User: What surface does this minibinder cover on its target, a bacterial STAS domain-containing protein?
Target: MKALSYGEITDGGLSVFQSVARLDDDNRLVLTFEGAIRIDNPYRYLSSYLDELARVLPQHPITSTVMDFVKMRFCNSNGFYVIMDIVDAVYNLVPGRVTVRRILDDDWQHETLPILLNLNEEHVAARTTFEDVKET
Starting binder: MSAERLRRLRQVEAQLRALLDRIEAALEDGDPTPEERAKLEAKRDDAAQFFDDVTAVLAAAERRDDRGGGRRDGRRR

Folding the sequences together gives this model.
């Protein structure tokens, strides 16, 4: 698995959120989200990650995507906007099917991710499948 | 804010409204147990806060564009 890009938010010197873009041996993009976004301006930390994703994603022969939200614990509305931009970049720049991993019993993820992913749009819905994972 | 992002946020606002309507219907018509009610009320509170935040962002963006077609060209990104 090859690292393509990495975004991180620190608060008080501690890593509180990260997103990692990796390319596996099957030309599958694996995009992970972990932690919590509670700060007022997550773009301060993540704008360069967004810029790098827009630059590097078209340079690779990516054929499908996994978006993994299993370790995403919380997101304020400003965090939602930055994650929405990351997700939109993938749907706009990367072809193929998108598998979204989420916690089976996490009501927030089940209600919010369809909104974040824009599943009311047919071109998004047609490409997207959910993989529900039991929390361990 | 770009026109594409404004359209996207209007879609988010509409979907949050629909989510709130579904939660309220479940609270009123679904006869939830006390535990189910507590979970639905927490979801409603979270969704309502998010809806209010998105609505405020959209209202602020519309005020900035209200009188000035093209006015945005001079703003920094």
């Amino acid at each position: 698995m090859k690292a393509l890009s990495y975004g991180e938010i620190t608060d008080g010197g501690l890593s509180v959120f990260q997103s990692v873009a990796r390319l596996d041996d099957d030309n599958r993009l694996v995009l992970t989200f972990e932690g919590a976004i509670r700060i007022d301006n997550p773009y301060r930390y993540l704008s360069s990650y967004l810029d790098e994703l827009a630059r590097v994603l078209p340079q690779h022969p990516i054929t499908s995507t996994v978006m993994d939200f299993v370790k995403m614990r919380f997101c304020n509305s400003n965090g939602f906007y930055v994650i929405m931009d990351i997700v939109d970049a993938v749907y706009n720049l990367v072809p193929g099917r998108v598998t979204v991993r989420r916690i089976l019993d996490d009501d927030w993820q089940h209600e919010t991710l369809p909104i974040l992913l824009n599943l009311n749009e047919e071109h998004v819905a047609a490409r997207t499948t959910f993989e529900d994972v039991k929390e361990t | 804010m770009s026109a594409e992002r404004l359209r996207r946020l209007r879609q988010v606002e509409a979907q949050l409204r629909a989510l709130l309507d579904r939660i309220e219907a479940a609270l009123e018509d679904g006869d939830p147990t006390p535990e189910e009610r507590a979970k639905l009320e927490a979801k409603r509170d979270d969704a309502a806060q998010f809806f209010d935040d998105v609505t405020a962002v959209l209202a602020a963006a519309e005020r900035r564009d209200d009188r000035g077609g093209g006015r945005r060209d001079g703003r920094r990104r």

Model: Two binder helices lie across a mostly helical patch. The target's Phe80, Tyr81, Met84 and Ile115 form a hydrophobic middle, flanked by acidic Asp85, Asp88, Asp107 and Glu111. All structures and outcomes here come from prediction, and none is measured. Each design alters the incumbent, the best binder so far, and is compared with it. Substituted residues are the binder's, and those they touch are the target's.

User: What does phenylalanine 50 to tyrosine do?

Model: Phe50, on the second helix, rests against Ser77 and Phe80. The predicted effect is neutral, so the starting binder stays. The variant has no reliable pose, leaving the added hydroxyl's role unknown.

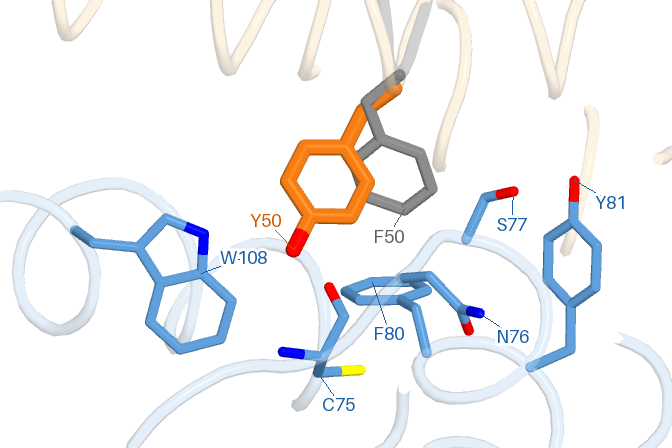
Phenylalanine 50 to tyrosine, overlaid on the earlier pose near Ser77 and Phe80, with the old side chain gray, the new orange and target residues blue. These views use one predicted model apiece and draw its polar contacts as dashes; the text follows the consensus of the predictions, so the two can differ.

User: And leucine 16 to methionine with lysine 43 to glutamate?

Model: Leu16, on the first helix, grazes Ile115, while Lys43, on the second, forms a salt bridge with Asp107. Predicted binding is about level, and neither substitution is kept. In a shifted pose, Met16 reaches Trp108 and Thr112, while Glu43 has no lasting contact. New packing may offset the lost charge pair.

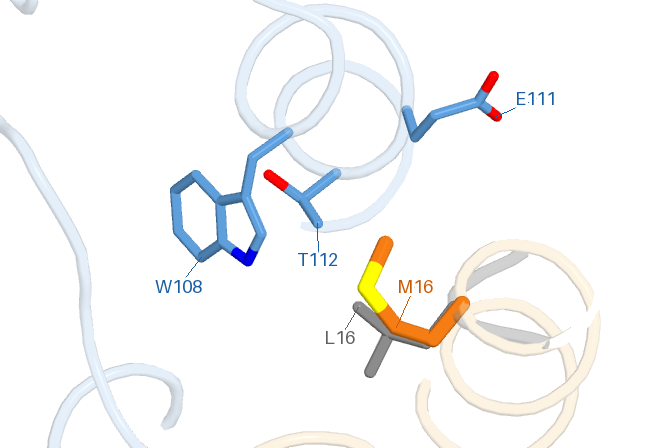
Leucine 16 to methionine near Trp108 and Thr112, with the old binder overlaid on the new pose.

User: What about glutamine 11 to arginine?

Model: Gln11, on the first helix, only brushes Asn118 and Glu121. The substitution is predicted to boost binding and joins the incumbent. Arg11 hydrogen-bonds to Asn118 and pairs with Glu121, probably helped by its longer reach and positive charge.

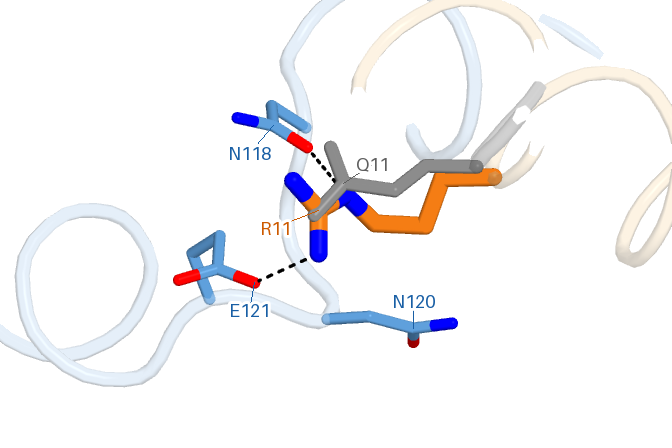
Glutamine 11 to arginine beside Asn118 and Glu121.

User: How does arginine 8 to methionine fare?

Model: Arg8 lies against Met84 and Asn118, pairs with Asp88 and hydrogen-bonds to the backbone of Ile115 and Leu116. The predicted effect is strongly negative, and the substitution is dropped. No dependable pose emerges. Methionine cannot supply those polar links, on which this incumbent seems to rely.

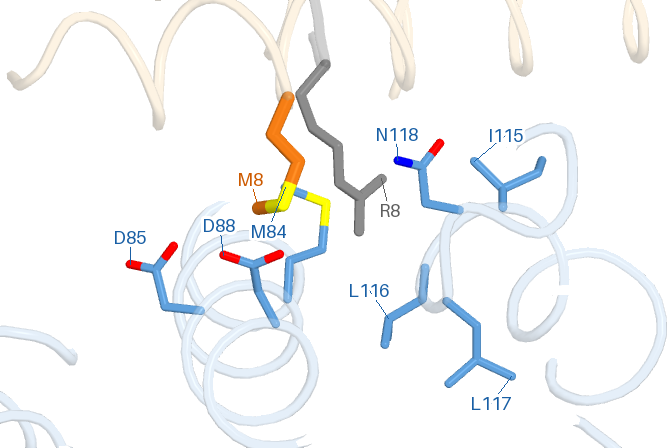
Arginine 8 to methionine near Met84, Asp88 and Leu116.

User: Aspartate 53 to leucine?

Model: Asp53, on the second helix, hydrogen-bonds to Ser77. This design underperforms badly in silico and is set aside. Its placement is uncertain, but leucine may crowd the serine's hydroxyl while offering it no partner.

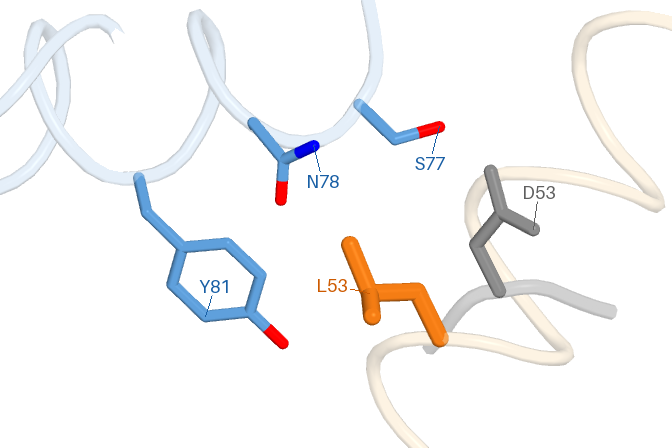
Aspartate 53 to leucine near Ser77 and Asn78.

User: What happens with arginine 8 to histidine?

Model: Arg8 still links Asp88 and the backbone around Leu116. The substitution is predicted to diminish binding sharply, so arginine stays. No trustworthy pose results. Histidine, shorter and mostly uncharged, probably cannot span the same partners.

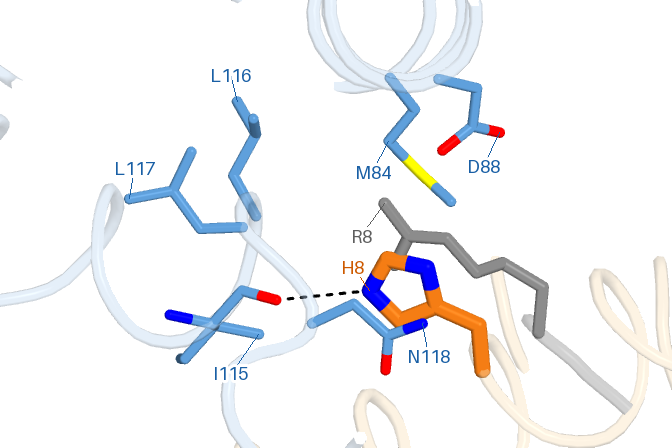
Arginine 8 to histidine near Asp88 and Leu116.

User: Leucine 9 to phenylalanine, together with valine 57 to aspartate?

Model: From different helices, both touch Tyr81, and Leu9 also meets Met84. The pair outperforms the incumbent in silico and is carried forward. Phe9 keeps both contacts, Asp57 adds a hydrogen bond to Tyr81, and the binder's Asp46 and Ala47 settle against Trp108. An aromatic neighbor and a hydrogen-bond acceptor both plausibly suit tyrosine, though their contributions cannot be separated.

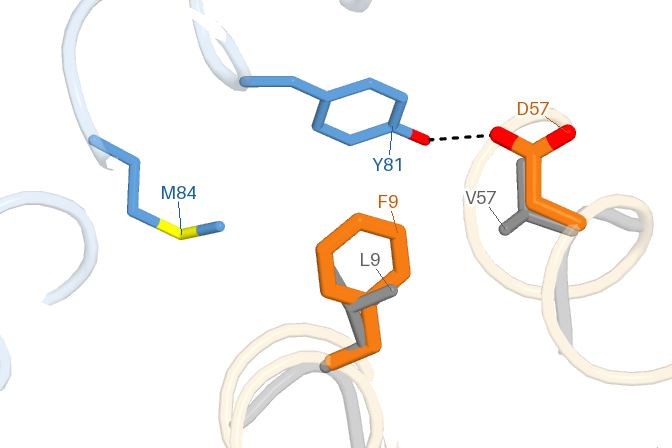
Leucine 9 to phenylalanine and valine 57 to aspartate around Tyr81 and Met84.

User: How about arginine 11 to tyrosine with lysine 43 to histidine?

Model: Arg11 holds Asn118 and Glu121, while Lys43 now pairs with Asp107 and Glu111 and touches Trp108. The predicted effect is negative, so neither is adopted. Tyr11 leans on Asn120, and His43 touches both acids and hydrogen-bonds to Thr112. The binder's Arg7 takes over Glu121, but apparently cannot make up for the lost salt bridges and Trp108 packing.

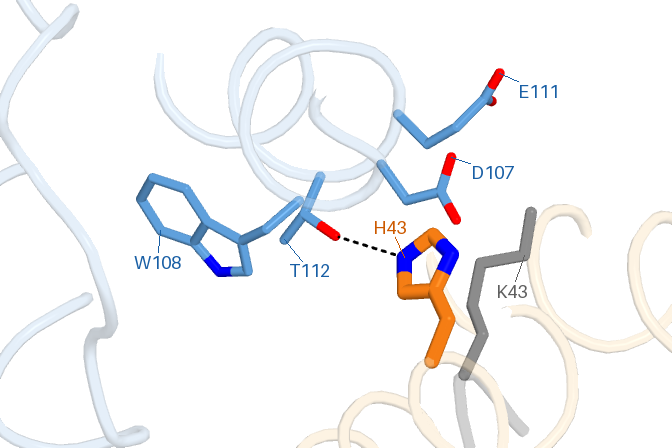
Lysine 43 to histidine among Asp107, Glu111 and Thr112.

User: Arginine 5 to tyrosine with arginine 8 to histidine?

Model: Arg5 hydrogen-bonds to Tyr43 and pairs with Asp85, next to Arg8's bridge to Asp88. The design underperforms in silico and is discarded. The pose moves, Tyr5 finds no stable partner, and His8 touches Met84 and hydrogen-bonds to Asp85. The binder's Glu4 also approaches Asp85, suggesting that repulsion compounds the loss of both positive charges.

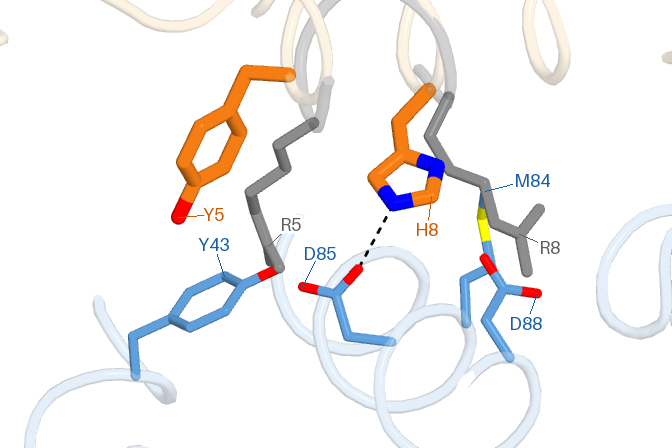
Arginine 5 to tyrosine and arginine 8 to histidine near Tyr43 and Asp85, with the old binder overlaid on the new pose.

User: And arginine 11 to histidine plus alanine 47 to tryptophan?

Model: Arg11 engages Asn118 and Glu121, and Ala47 sits against Trp108. Together the substitutions are predicted to diminish binding, and both are dropped. His11 hardly reaches Glu121. Trp47 meets Glu111 and Thr112, while the binder's Lys43 loses its bridge to Asp107. Shorter reach at one site or bulk at the other could be responsible.

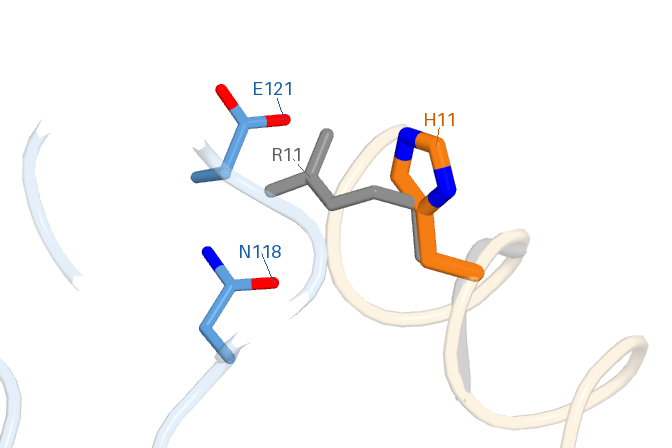
Arginine 11 to histidine beside Asn118 and Glu121.

User: What of arginine 5 to isoleucine with arginine 22 to glutamine?

Model: At opposite ends of the first helix's contact strip, Arg5 binds Tyr43 and Asp85, and Arg22 pairs with Glu111. The predicted effect is severely negative, so both arginines remain. No pose is convincing, perhaps because two charged anchors vanish together.

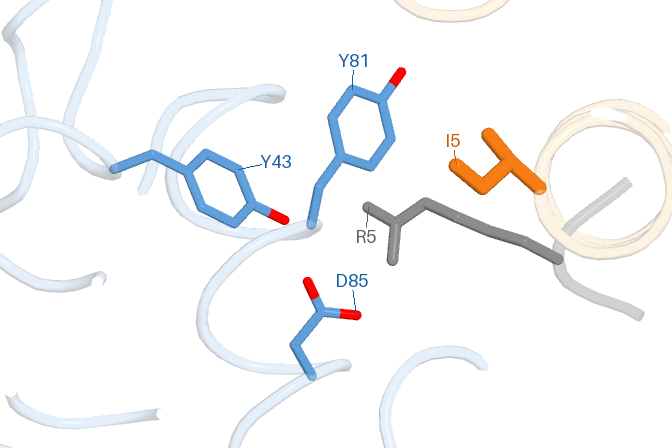
Arginine 5 to isoleucine near Tyr43 and Asp85.

User: Arginine 8 to tyrosine and arginine 11 to lysine?

Model: These arginines pair with Asp88 and Glu121, respectively, and both contact Asn118. The design falls far behind in silico and is not kept. Its pose is unresolved. Lysine retains the charge but has fewer hydrogen-bonding options, and the loss of Arg8 alone might explain the drop.

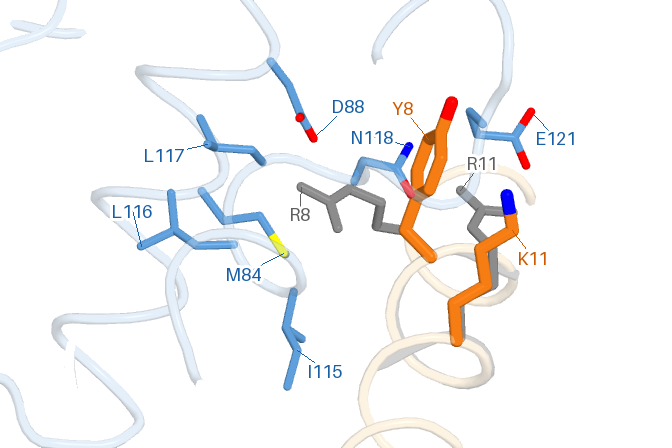
Arginine 8 to tyrosine and arginine 11 to lysine, overlaid on the earlier pose near Asp88, Asn118 and Glu121.

User: What do serine 2 to leucine and lysine 43 to leucine do?

Model: Ser2 has no regular target contact, whereas Lys43 bridges to Asp107 and Glu111 and touches Trp108. The predicted effect is positive, making this the incumbent. Leu2 stays clear of the target, and Leu43 lies against Trp108 and Glu111. As the pose shifts, the binder's Arg8 takes Asp85 from Arg5, and its Val12 meets Met84. Nonpolar packing on the tryptophan may help, although neither substitution is isolated.

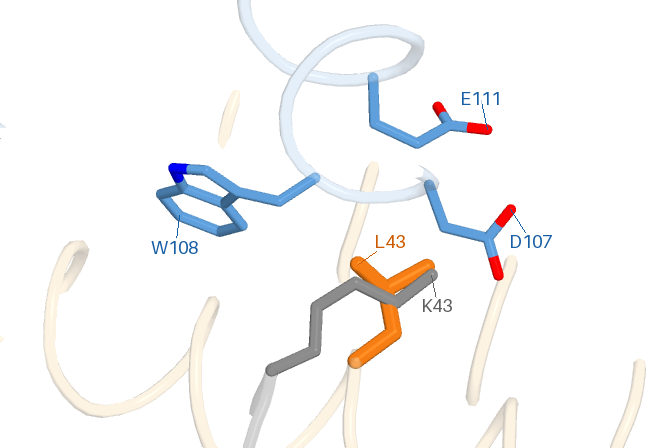
Lysine 43 to leucine beside Asp107, Trp108 and Glu111.

User: Lysine 39 to arginine?

Model: Lys39, on the second helix, scarcely touches Asp107. This design outperforms the incumbent in silico and replaces it. Arg39 forms a salt bridge with Asp107, likely restoring the charge pairing that the binder's Lys43 once provided.

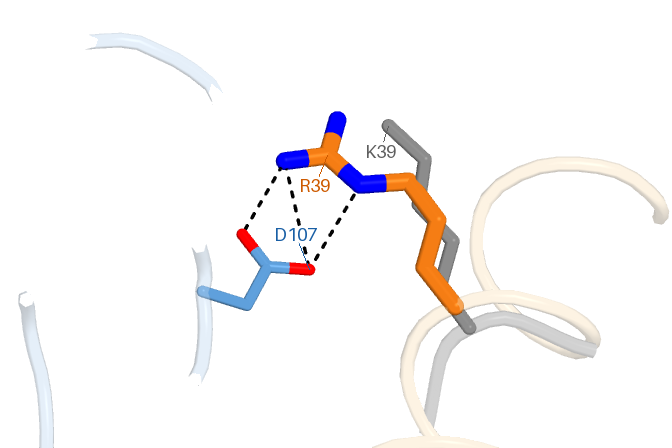
Lysine 39 to arginine beside Asp107.

User: And phenylalanine 50 to leucine with aspartate 57 to methionine?

Model: Phe50 now contacts Asn76, Ser77, Phe80 and Trp108, while Asp57 hydrogen-bonds to Ser77 and Tyr81. Predicted binding is essentially unchanged, and the incumbent stands. The pose shifts, Leu50 keeps its neighbors except Asn76, and Met57 rests on Tyr81. Hydrophobic contact may compensate for the missing hydrogen bonds.

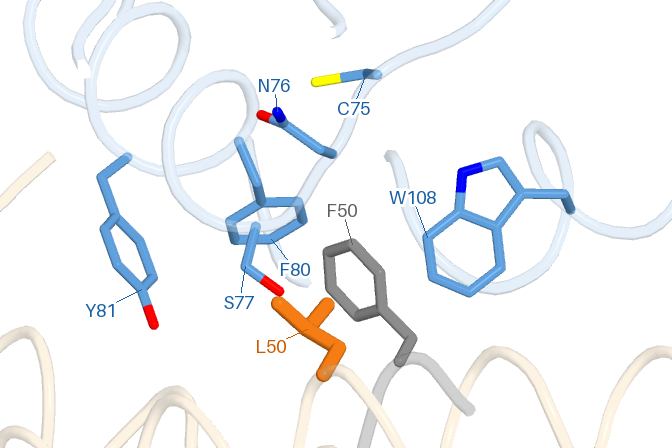
Phenylalanine 50 to leucine near Ser77, Phe80 and Trp108.

User: Alanine 47 to isoleucine with phenylalanine 50 to valine?

Model: Ala47 now just skims Trp108, which Phe50 contacts along with Phe80. The pair is predicted to diminish binding and is left out. Ile47 presses on Trp108, while Val50 gains Phe74 but loses the tryptophan. Valine may be too small to span this site, or isoleucine may nudge the helix.

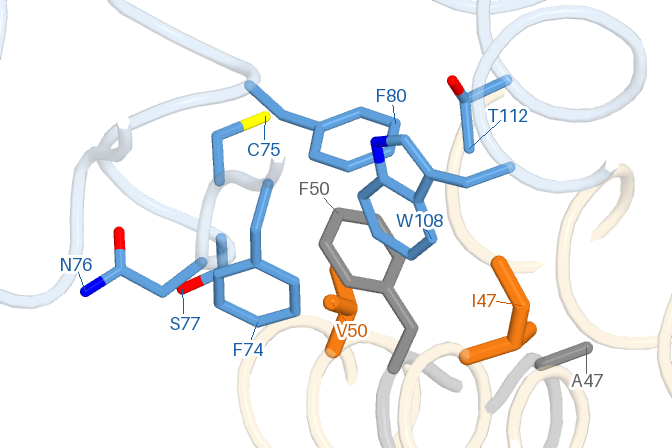
Alanine 47 to isoleucine and phenylalanine 50 to valine near Phe74, Phe80 and Trp108.

User: How do arginine 11 to leucine and leucine 19 to glutamine fare?

Model: Arg11 hydrogen-bonds to Asn118, and Leu19 lies against Glu111. The design underperforms heavily in silico, so both original residues stay. There is no credible pose to inspect, but leucine cannot make that hydrogen bond, and glutamine may pack less well.

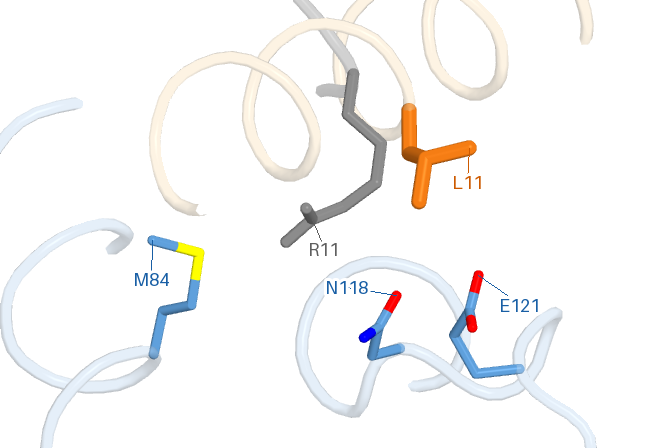
Arginine 11 to leucine near Asn118 and Glu121.

User: Aspartate 57 to threonine?

Model: Asp57 hydrogen-bonds to Ser77 and Tyr81. The predicted effect is negative, and aspartate is retained. In a shifted pose, Thr57 still bonds to Ser77 but merely touches Tyr81. It may give up that hydrogen bond without offering methionine's extended nonpolar surface in return.

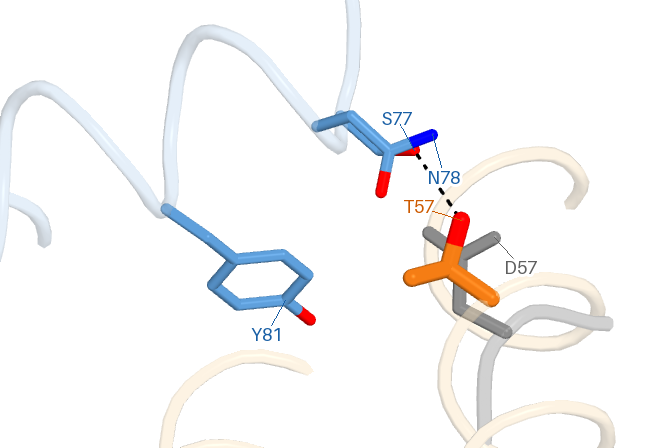
Aspartate 57 to threonine beside Ser77 and Tyr81.

User: What about arginine 8 to methionine with glutamine 15 to glutamate?

Model: Arg8 now touches Met84 and pairs with Asp85 and Asp88, while Gln15 contacts Ile115 and hydrogen-bonds to Asn120. The combination is predicted to boost binding and becomes the incumbent. Met8 nestles against Tyr81 and Met84, Glu15 keeps glutamine's contacts, and the binder's Arg5 regains Tyr43 and Asp85. Methionine's earlier setback may reflect its context, since Arg8 then held backbone links that it has since lost. Glu15 could also contribute.

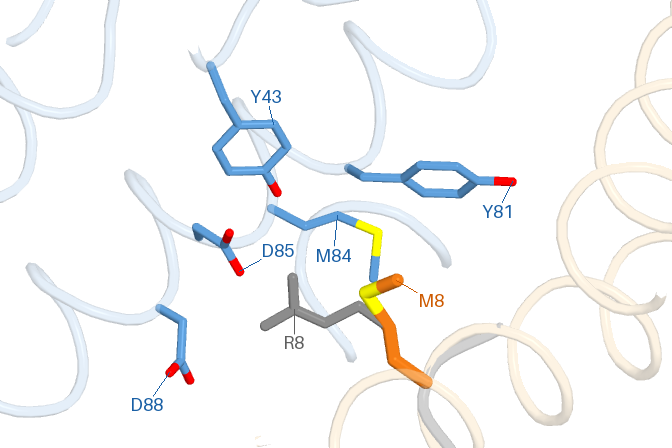
Arginine 8 to methionine near Tyr81, Met84 and Asp85.

User: Which design is best overall, and what does this target want?

Model: That latest design is best, far outperforming the starting binder in silico, with a confidently predicted interface.
Final binder: MLAERLRMFRRVEAELRALLDRIEAALEDGDPTPEERARLEALRDDAAQFFDDVTADLAAAERRDDRGGGRRDGRRR

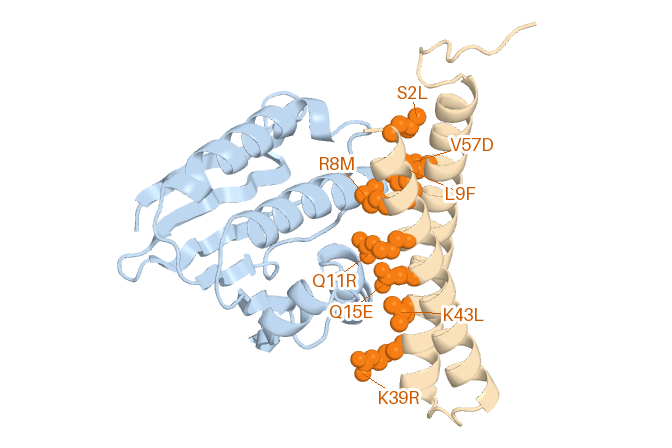
The final complex, with the target pale blue, the binder pale orange and side chains that differ from the start as orange spheres.

The predictions favor a nonpolar center with polar anchors around it. The binder's Met8, Phe9, Val12 and Leu16 cover the target's Tyr81, Met84 and Ile115. Binder Leu43 meets target Trp108, and position 50 seems to suit a sizable hydrophobic residue between that ring and Phe80.

At the rim, they favor binder arginines at 5, 22 and 39, facing Asp85, Glu111 and Asp107, and at 11, bonding to Asn118. Binder Glu15 and Asp57 supply hydrogen bonds to Asn120 and to Ser77 and Tyr81, respectively. Only the gains from Arg11 and Arg39 are isolated by single substitutions.

The predictions disfavor leucine at binder position 53, threonine at 57 and removing arginines in pairs. Position 8 depends on its surroundings, with methionine favored only alongside Glu15, after the pose has shifted.